Binding a mixed helix-and-loop surface on a DUF3303 domain-containing protein

Today's target is a DUF3303 domain-containing protein from Alphaproteobacteria, and its site poses a mixed chemical problem. Greasy residues (Met24, Met68, Pro72, Met73) lie among acids (Glu19, Glu28, Glu35, Glu61) and a few bases (Lys13, Lys62), spread over helices and loops. A binder has to cover the grease and still satisfy the charges. Ours is an antibody Fv, with chains VH and VL, each numbered sequentially from its first residue.

Target sequence: MLYHLKYVLYDDKKLAAQEYYKNMTQEERDGEFPEGVTKIARVHNSASGYGYVIVDAESHEKLHGFMMSWAPMCTFPQVEAMIDDEGLLKVI

Starting design, our first baseline: VH: EVQLVQSGAEVKKPGESLKISCKGSGYNFGSYFLGWVRQMPGKGLEWMGIIHPFFDDIRYSPSFQGQVTISADKSISTAYLQWSSLKASDTAMYYCARVNHFKGAWALDIWGQGTMVTVSS VL: DIQMTQSPSTLSASVGDRVTITCRASQSITDYFAWYQQRPGKAPKLLIYKVSSLQSGVPSRFSGSGSGTEFTLTISSLQPDDFATYYCQHFDVDTHRATFGQGTKVEIK

Structure prediction before any mutation:
Amino acid sequence: MLYHLKYVLYDDKKLAAQEYYKNMTQEERDGEFPEGVTKIARVHNSASGYGYVIVDAESHEKLHGFMMSWAPMCTFPQVEAMIDDEGLLKVI
Amino acid sequence: EVQLVQSGAEVKKPGESLKISCKGSGYNFGSYFLGWVRQMPGKGLEWMGIIHPFFDDIRYSPSFQGQVTISADKSISTAYLQWSSLKASDTAMYYCARVNHFKGAWALDIWGQGTMVTVSS
Amino acid sequence: DIQMTQSPSTLSASVGDRVTITCRASQSITDYFAWYQQRPGKAPKLLIYKVSSLQSGVPSRFSGSGSGTEFTLTISSLQPDDFATYYCQHFDVDTHRATFGQGTKVEIK
């Protein structure tokens, strides 16, 4: 199931979050998304401290586990269920 | 080698303060949550709380809120557990453990050796 | 609050026996569920995470299963090194809080 997420960094955590991500090892980056949550795309507005993620998640619980791994530095004010063009064609 | 090494055993009197430590090595200390677990003599494991050392995001179990202080200094890869005024009921073994959230595990995959704290008159 | 109750509290078994330990949650929980082994005088050690995933370096005689409110740890053929206390544990990602079962002591005859 596709989800569109907006993340917003806490006001005082923007620079810390950049440093945190910069310091992650490749192995940690490879494990950032749990089994059952696949990153489709992620874009950042680093100047304003927010961004968007499109993921394919097997379940609501796995999606939530992913989001809560980032809870120390941000909130997710948007979490929206989506379908792609193929999914749209199946339901219309 | 990924390790958590805790400070040595402590013998204290009621009312004294104490700060015990947990030093990580062999991994990126700031990338992982770190939890504290109490084990009273002859008893099971009790969750005390958790810290994300990079962001100082700290969450206590309700039973321990206001009873202890969890902190960390990521520049020396060390977490701390602190009491301002020890009680005899604080006599226990205290473990730190790495909480690994990567790949969706959320498990305590590396444990310190424990710090025995004895509080007696 | 979620409570985790293990059964049995203590069991005695012979080398080679199949051993099953059950952990029951007071309400349905997610698959952020783990089993730990604690040998006398030692720190706990992770055996199983995500219900059924074997931690690196843990012997294949250990396995986990379950969902919802009931979870099991199975030792297919008990070995002398398996004399220990076993703990189940659930991790609540919303609160970043773990809850442990009370433990099951396995005694080897």

All structures and binding effects here are computed estimates, and none has been tested in the laboratory. Each design is compared with the baseline, the best design so far.

1. The first design puts tryptophan in place of Phe55, in CDR-H2 of VH. It is predicted to bind far more weakly, so the baseline stands. Phe55 packs on target Lys13, Ala16, Ala17, Tyr20, Pro72 and Met73, and its backbone hydrogen-bonds to Lys13. Tryptophan keeps the packing but loses that hydrogen bond. Its extra bulk may also be hard to accommodate.

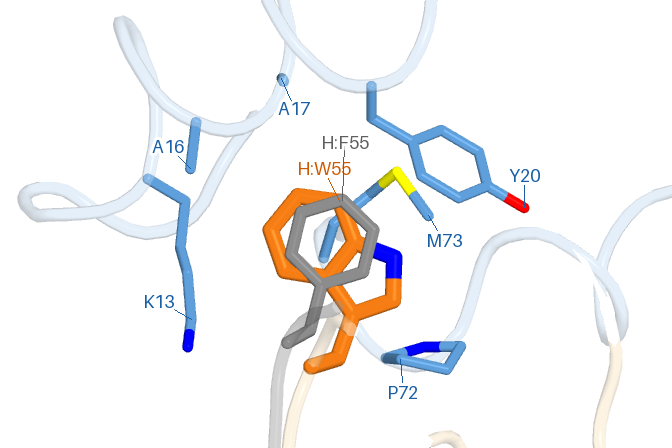
Close-up of tryptophan in place of VH Phe55, with the old side chain gray, the new one orange, and target residues Lys13, Ala16, Ala17, Tyr20, Pro72 and Met73 blue. In every panel, a dashed line is a polar contact in that particular model; a bond that most other predictions lack is treated as absent in the text.

2. Next, isoleucine in place of Val93, in CDR-L3 of VL. Predicted affinity is essentially unchanged, and the baseline stays. Valine packs on target Gly65 and Met68; isoleucine packs on His64 and Met68. The modelled salt bridge from VL Lys50 to target Glu35 disappears. One small greasy side chain has replaced another, which probably explains the modest effect.

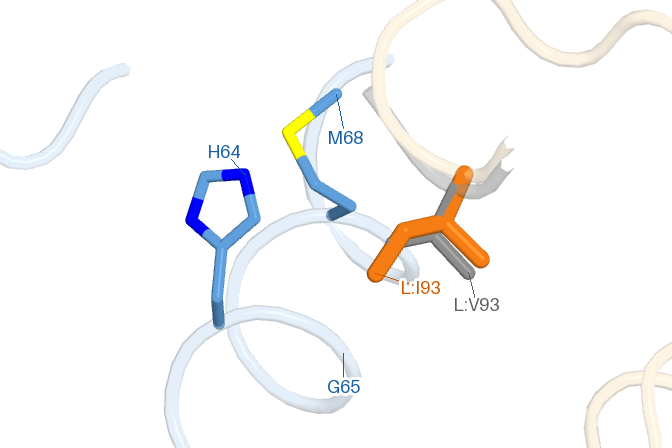
Close-up of isoleucine in place of VL Val93, near target His64, Gly65 and Met68.

3. This design combines three replacements: glutamate for His101 in CDR-H3 of VH, and isoleucine for Val93 and tyrosine for Asp94 in CDR-L3 of VL. Together they are computed to be strongly unfavorable, and the baseline is kept. Before, His101 packs on target Ser69, Val93 on Gly65 and Met68, and Asp94 hydrogen-bonds to His64. The model cannot place the new side chains reliably, so the contacts give no explanation. Isoleucine alone was neutral, which points suspicion at the other two replacements or at the combination.

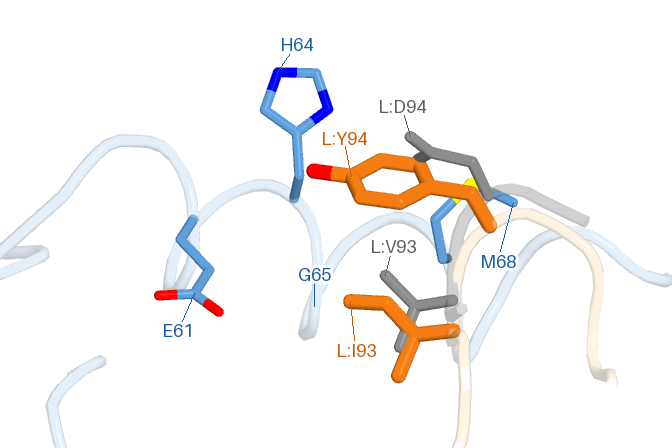
Close-up of isoleucine in place of VL Val93 and tyrosine in place of VL Asp94, near target Glu61, His64, Gly65 and Met68.

4. Here valine replaces Tyr32 in CDR-H1 and glutamate replaces Gly104 in CDR-H3, both in VH, while arginine replaces Lys50 in CDR-L2 of VL. Binding is predicted to weaken greatly; the baseline remains. Tyr32 and Gly104 make only slight contact with target Glu28 and Pro34, whereas Lys50 forms a salt bridge with Glu35. None of the new side chains has a dependable modelled position, and the three effects cannot be separated.

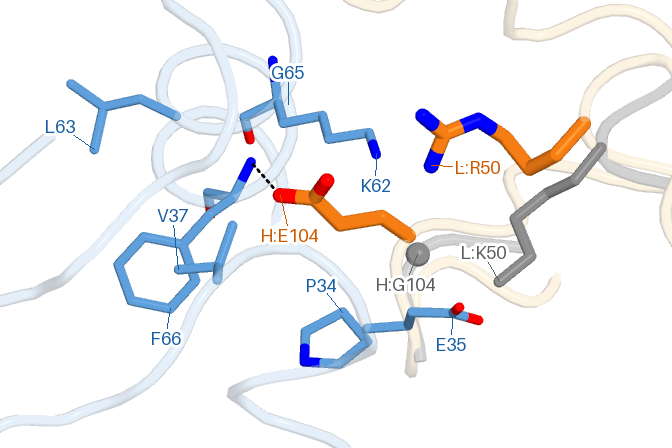
Close-up of glutamate in place of VH Gly104 and arginine in place of VL Lys50, near target Pro34, Glu35, Lys62 and Gly65.

5. Lysine goes in place of Ser31, in CDR-H1 of VH. The complex is predicted to be destabilized, and the baseline holds. Serine's backbone hydrogen-bonds to target Tyr20, and the residue also hydrogen-bonds to Glu28. Lysine keeps the Tyr20 bond and gains a salt bridge with Glu28, a hydrogen bond to the backbone of Asn23, and packing on Tyr20, Asn23 and Met24. Yet Asn28 loses its bond to Asn23, and Phe102 its packing on Met24. The longer side chain may be crowding its neighbors.

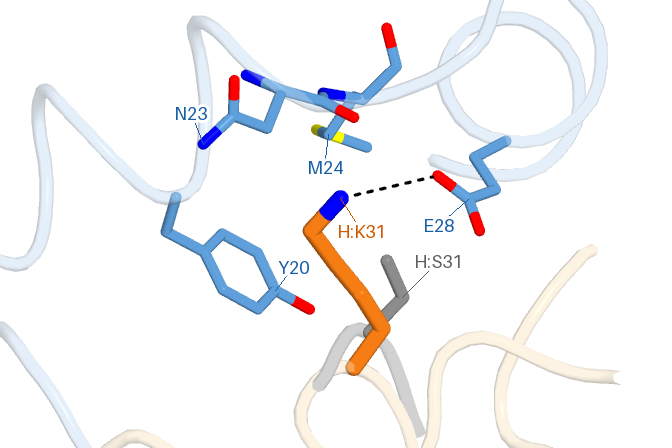
Close-up of lysine in place of VH Ser31, near target Tyr20, Asn23, Met24 and Glu28.

6. Tyrosine stands in place of His96, in CDR-L3 of VL. This design is predicted to bind more tightly and becomes the new baseline. Histidine's side chain hydrogen-bonds to the backbone of target Met68. Tyrosine retains that bond and also packs on Met68, while nearby Val93 gives up its packing on Gly65. The larger aromatic ring plausibly covers the methionine better.

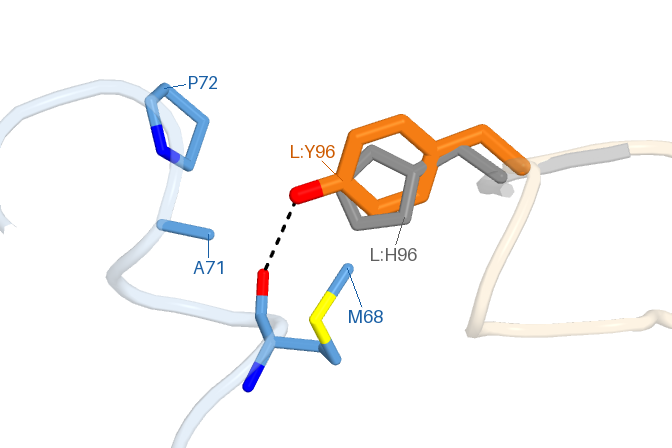
Close-up of tyrosine in place of VL His96, near target Met68, Ala71 and Pro72.

7. Now proline in place of Phe33, in CDR-H1 of VH. No real change in affinity is predicted, so the baseline carries on. Phe33 packs on target Pro72, and proline makes no lasting contact. Elsewhere, Tyr32 gains a hydrogen bond to Glu28, and VL Tyr96 shifts its packing from Met68 to Pro72. These shifts may offset the lost ring.

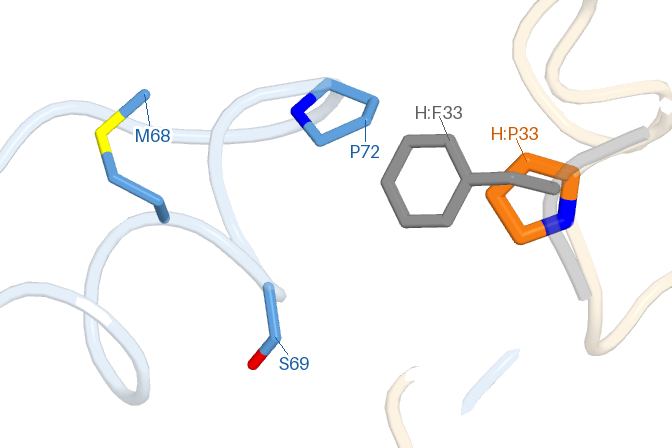
Close-up of proline in place of VH Phe33, near target Met68, Ser69 and Pro72.

8. Alanine is placed at Phe102, in CDR-H3 of VH. Predicted affinity falls, and the baseline is unchanged. The phenylalanine packs on target Met24, Glu28 and Gly31; alanine only grazes Gly31. VL Tyr32 picks up a hydrogen bond to the backbone of Glu61, apparently without making good the loss. Alanine is probably too small to fill this space.

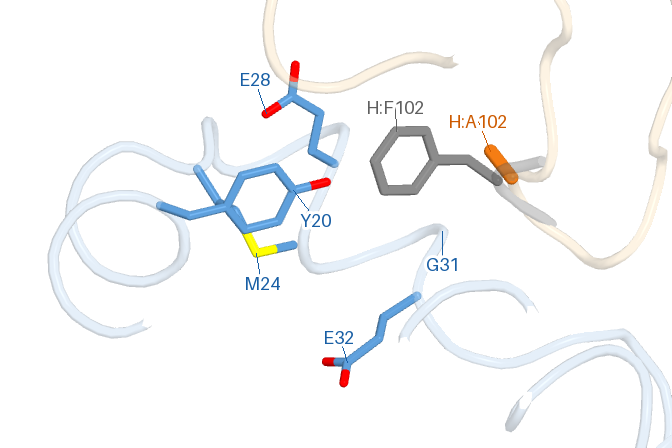
Close-up of alanine in place of VH Phe102, near target Tyr20, Met24, Glu28 and Gly31.

9. Phenylalanine takes the place of Tyr96, the VL residue introduced in design 6. It is computed to be neither favorable nor unfavorable, and the baseline stays with tyrosine. The side-chain hydrogen bond to the backbone of target Met68 goes, but packing on Met68 persists and Ala71 is added. The aromatic ring seems to matter more here than the hydroxyl.

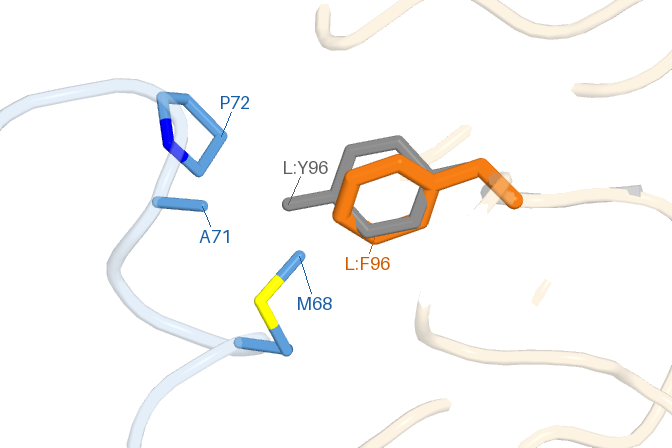
Close-up of phenylalanine in place of VL Tyr96, near target Met68, Ala71 and Pro72.

10. Three replacements arrive together: serine for Asn28 in CDR-H1 and glycine for Asp57 in CDR-H2 of VH, plus threonine for Tyr32 in CDR-L1 of VL. The set is predicted to weaken binding, leaving the baseline in place. Asn28 loses its hydrogen bond to the backbone of target Asn23, and Asp57 its packing on Pro72. VL Tyr32 had only light contacts, and threonine makes none that last. All three side chains are smaller than before, but no single one can be blamed.

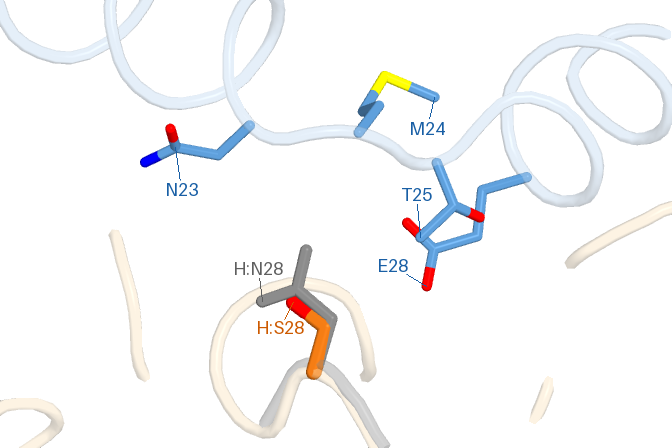
Close-up of serine in place of VH Asn28, near target Asn23, Met24, Thr25 and Glu28.

11. Asparagine in place of Tyr32, in CDR-H1 of VH, is the next replacement. The result is predicted to bind more weakly, and the baseline survives. Tyrosine packs on target Glu28, while asparagine hardly reaches it. Asn28 now packs on Glu28 and Ser31 on Tyr20, but Phe102 loses Met24. Asparagine is smaller and has no aromatic ring, which may be the cost.

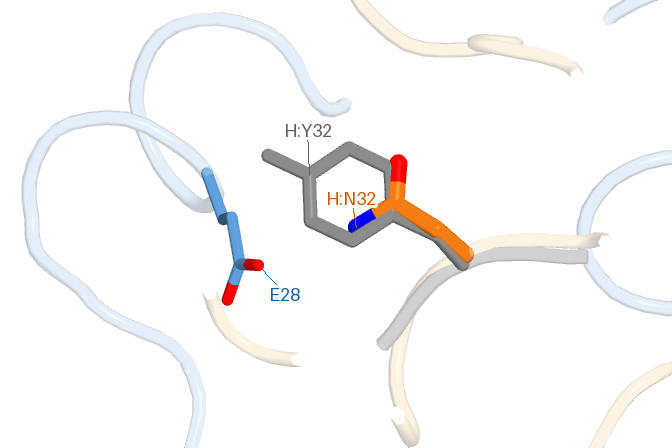
Close-up of asparagine in place of VH Tyr32, near target Glu28.

12. We return to Phe55 in CDR-H2 of VH, this time with isoleucine. The replacement is predicted to strengthen binding, and it joins Tyr96 in the new baseline. Isoleucine still packs on target Pro72 and Met73, but the backbone hydrogen bond to Lys13 and the packing on Ala16, Ala17 and Tyr20 are gone. Lys103 now packs on Gly31, and VL Tyr96 on Pro72. The contacts alone do not explain the gain; a less bulky greasy side chain may simply fit better.

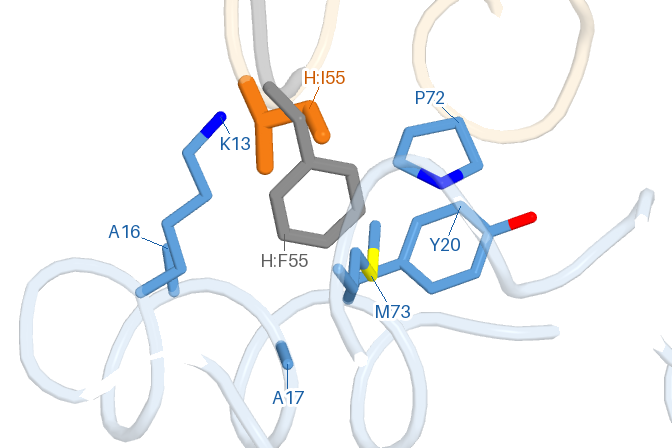
Close-up of isoleucine in place of VH Phe55, near target Lys13, Ala16, Ala17, Tyr20, Pro72 and Met73.

13. This VH triple has arginine for Asn28 in CDR-H1, with leucine for Phe102 and glutamate for Ala105 in CDR-H3. As a set it is computed to be unfavorable, and the baseline holds. Arginine keeps the hydrogen bond to the backbone of target Asn23 and forms a salt bridge with Glu28, as opposite charges can. Leucine loses Met24 but keeps Glu28 and Gly31. Glu105 makes no lasting contact, while the Lys50 salt bridge with Glu35 vanishes. The culprit cannot be isolated.

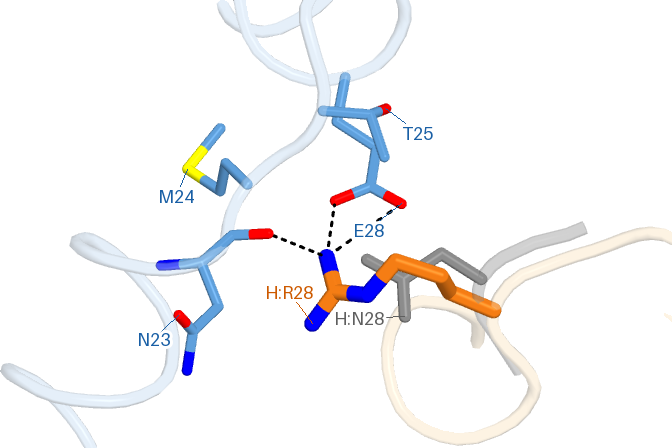
Close-up of arginine in place of VH Asn28, near target Asn23, Met24, Thr25 and Glu28.

14. Phenylalanine replaces Tyr32 in CDR-H1 and leucine replaces Phe54 in CDR-H2 of VH, with proline for Val93 in CDR-L3 of VL. The complex is predicted to be heavily destabilized, so the baseline remains. Phe32 packs on target Glu28, Pro93 still packs on Met68, and Leu54 keeps Ala16 and Tyr20 but drops Glu19. Meanwhile Asn28 and Ser31 lose their hydrogen bonds to Glu28, and Ser31 its backbone bond to Tyr20. Those losses may contribute, but the replacements cannot be ranked.

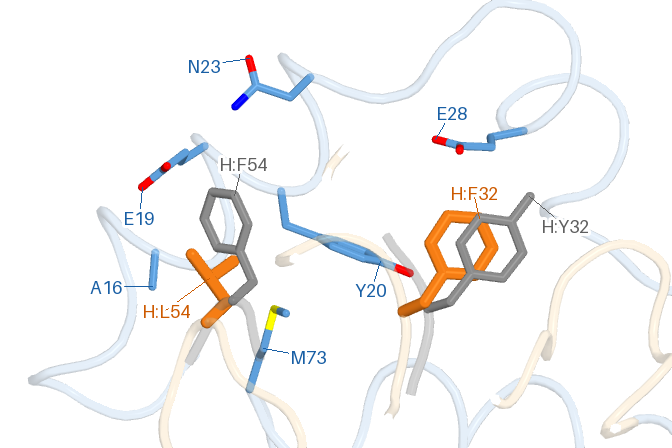
Close-up of phenylalanine in place of VH Tyr32 and leucine in place of VH Phe54, near target Ala16, Glu19, Tyr20, Glu28 and Met73.

15. Tyrosine is set in place of Asp57, in CDR-H2 of VH. Predicted affinity barely moves, and the baseline is retained. Both side chains pack on target Pro72, though neighboring His52 lets go of it. One contact kept and one lost fits a neutral result.

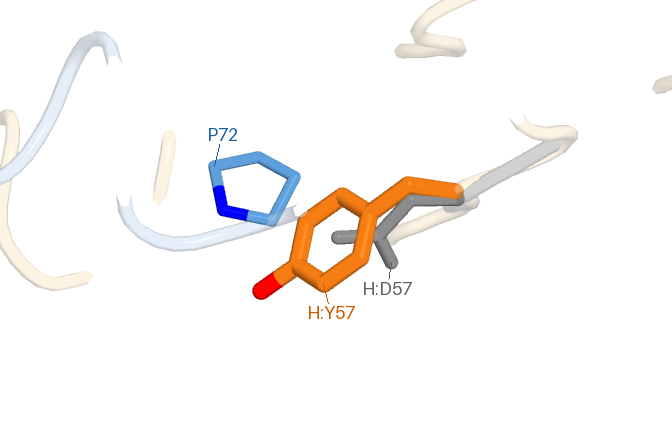
Close-up of tyrosine in place of VH Asp57, near target Pro72.

16. Three more VH replacements: arginine for Gly30 and tryptophan for Tyr32 in CDR-H1, and glycine for Asp57 in CDR-H2. Predicted affinity falls sharply, and the baseline stays put. Arg30 only brushes target Glu19. Trp32 packs on and hydrogen-bonds to Glu28, but Asn28 loses its bonds to Asn23 and Glu28, Ser31 its backbone bond to Tyr20, and Gly57 the packing on Pro72. Tryptophan's bulk may disturb the loop, though the set does not prove it.

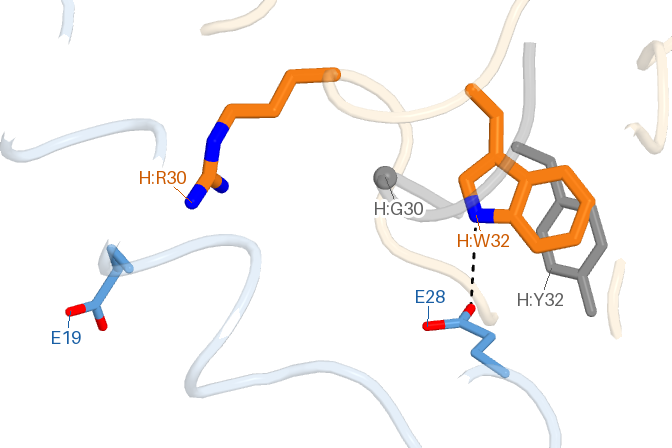
Close-up of arginine in place of VH Gly30 and tryptophan in place of VH Tyr32, near target Glu19 and Glu28.

17. Arginine for Asn28 and leucine for Phe102 appear again in VH, now with glycine for Ser31 in CDR-H1. This design is predicted to bind more tightly and becomes the baseline. Arg28 forms a salt bridge with target Glu28, hydrogen-bonds to the backbones of Tyr20 and Asn23, and packs on both as well as on Met24 and Thr25. Gly31 keeps its backbone bond to Tyr20 but gives up Glu28. Leu102 packs on Glu27, Glu28 and Gly31. Small glycine may leave arginine room, but the three replacements are not separated.

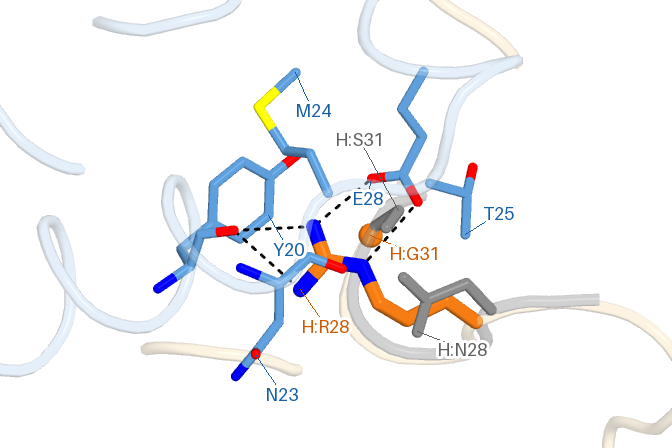
Close-up of arginine in place of VH Asn28 and glycine in place of VH Ser31, near target Tyr20, Asn23, Met24, Thr25 and Glu28.

That last design is the overall best, predicted to bind far more tightly than the start. It carries Arg28, Gly31, Ile55 and Leu102 in VH, and Tyr96 in VL.

Final design: VH: EVQLVQSGAEVKKPGESLKISCKGSGYRFGGYFLGWVRQMPGKGLEWMGIIHPFIDDIRYSPSFQGQVTISADKSISTAYLQWSSLKASDTAMYYCARVNHLKGAWALDIWGQGTMVTVSS VL: DIQMTQSPSTLSASVGDRVTITCRASQSITDYFAWYQQRPGKAPKLLIYKVSSLQSGVPSRFSGSGSGTEFTLTISSLQPDDFATYYCQHFDVDTYRATFGQGTKVEIK

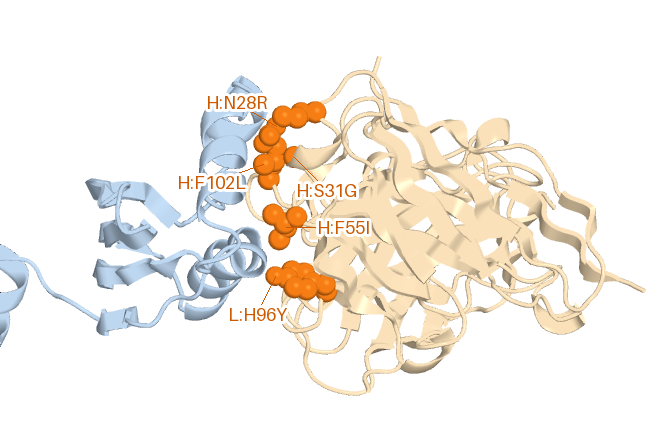
The whole final complex, with the target pale blue, the binder pale orange, and the side chains that differ from the start shown as orange spheres.

So what does this target want from a binder? At target Pro72 and Met73, the predictions favor a mid-sized greasy side chain at VH 55: isoleucine over phenylalanine, and tryptophan least of all. At Met68, they favor an aromatic ring at VL 96, where tyrosine and phenylalanine score alike and tyrosine improves on histidine.

Around Glu28, tyrosine is the best choice seen at VH 32. Asparagine alone weakens predicted binding, while valine, phenylalanine and tryptophan appear only in losing combinations. Arginine at VH 28 suits the acid, but it features in one losing set and one winning set, so its value depends on its company. Glycine at VH 31 belongs to the winner, whereas lysine there is unfavorable despite its salt bridge: a new charge pair does not guarantee a gain. VH 102 needs more than alanine; leucine is acceptable in the best design, though never tested alone.

Some positions look forgiving: proline at VH 33, tyrosine at VH 57 and isoleucine at VL 93 each change little by themselves. The predictions advise against excess bulk at VH 55, a long charged side chain at VH 31, and shrinking VH 102 to alanine. Doubt remains wherever replacements came together, and those are the ones to test singly next.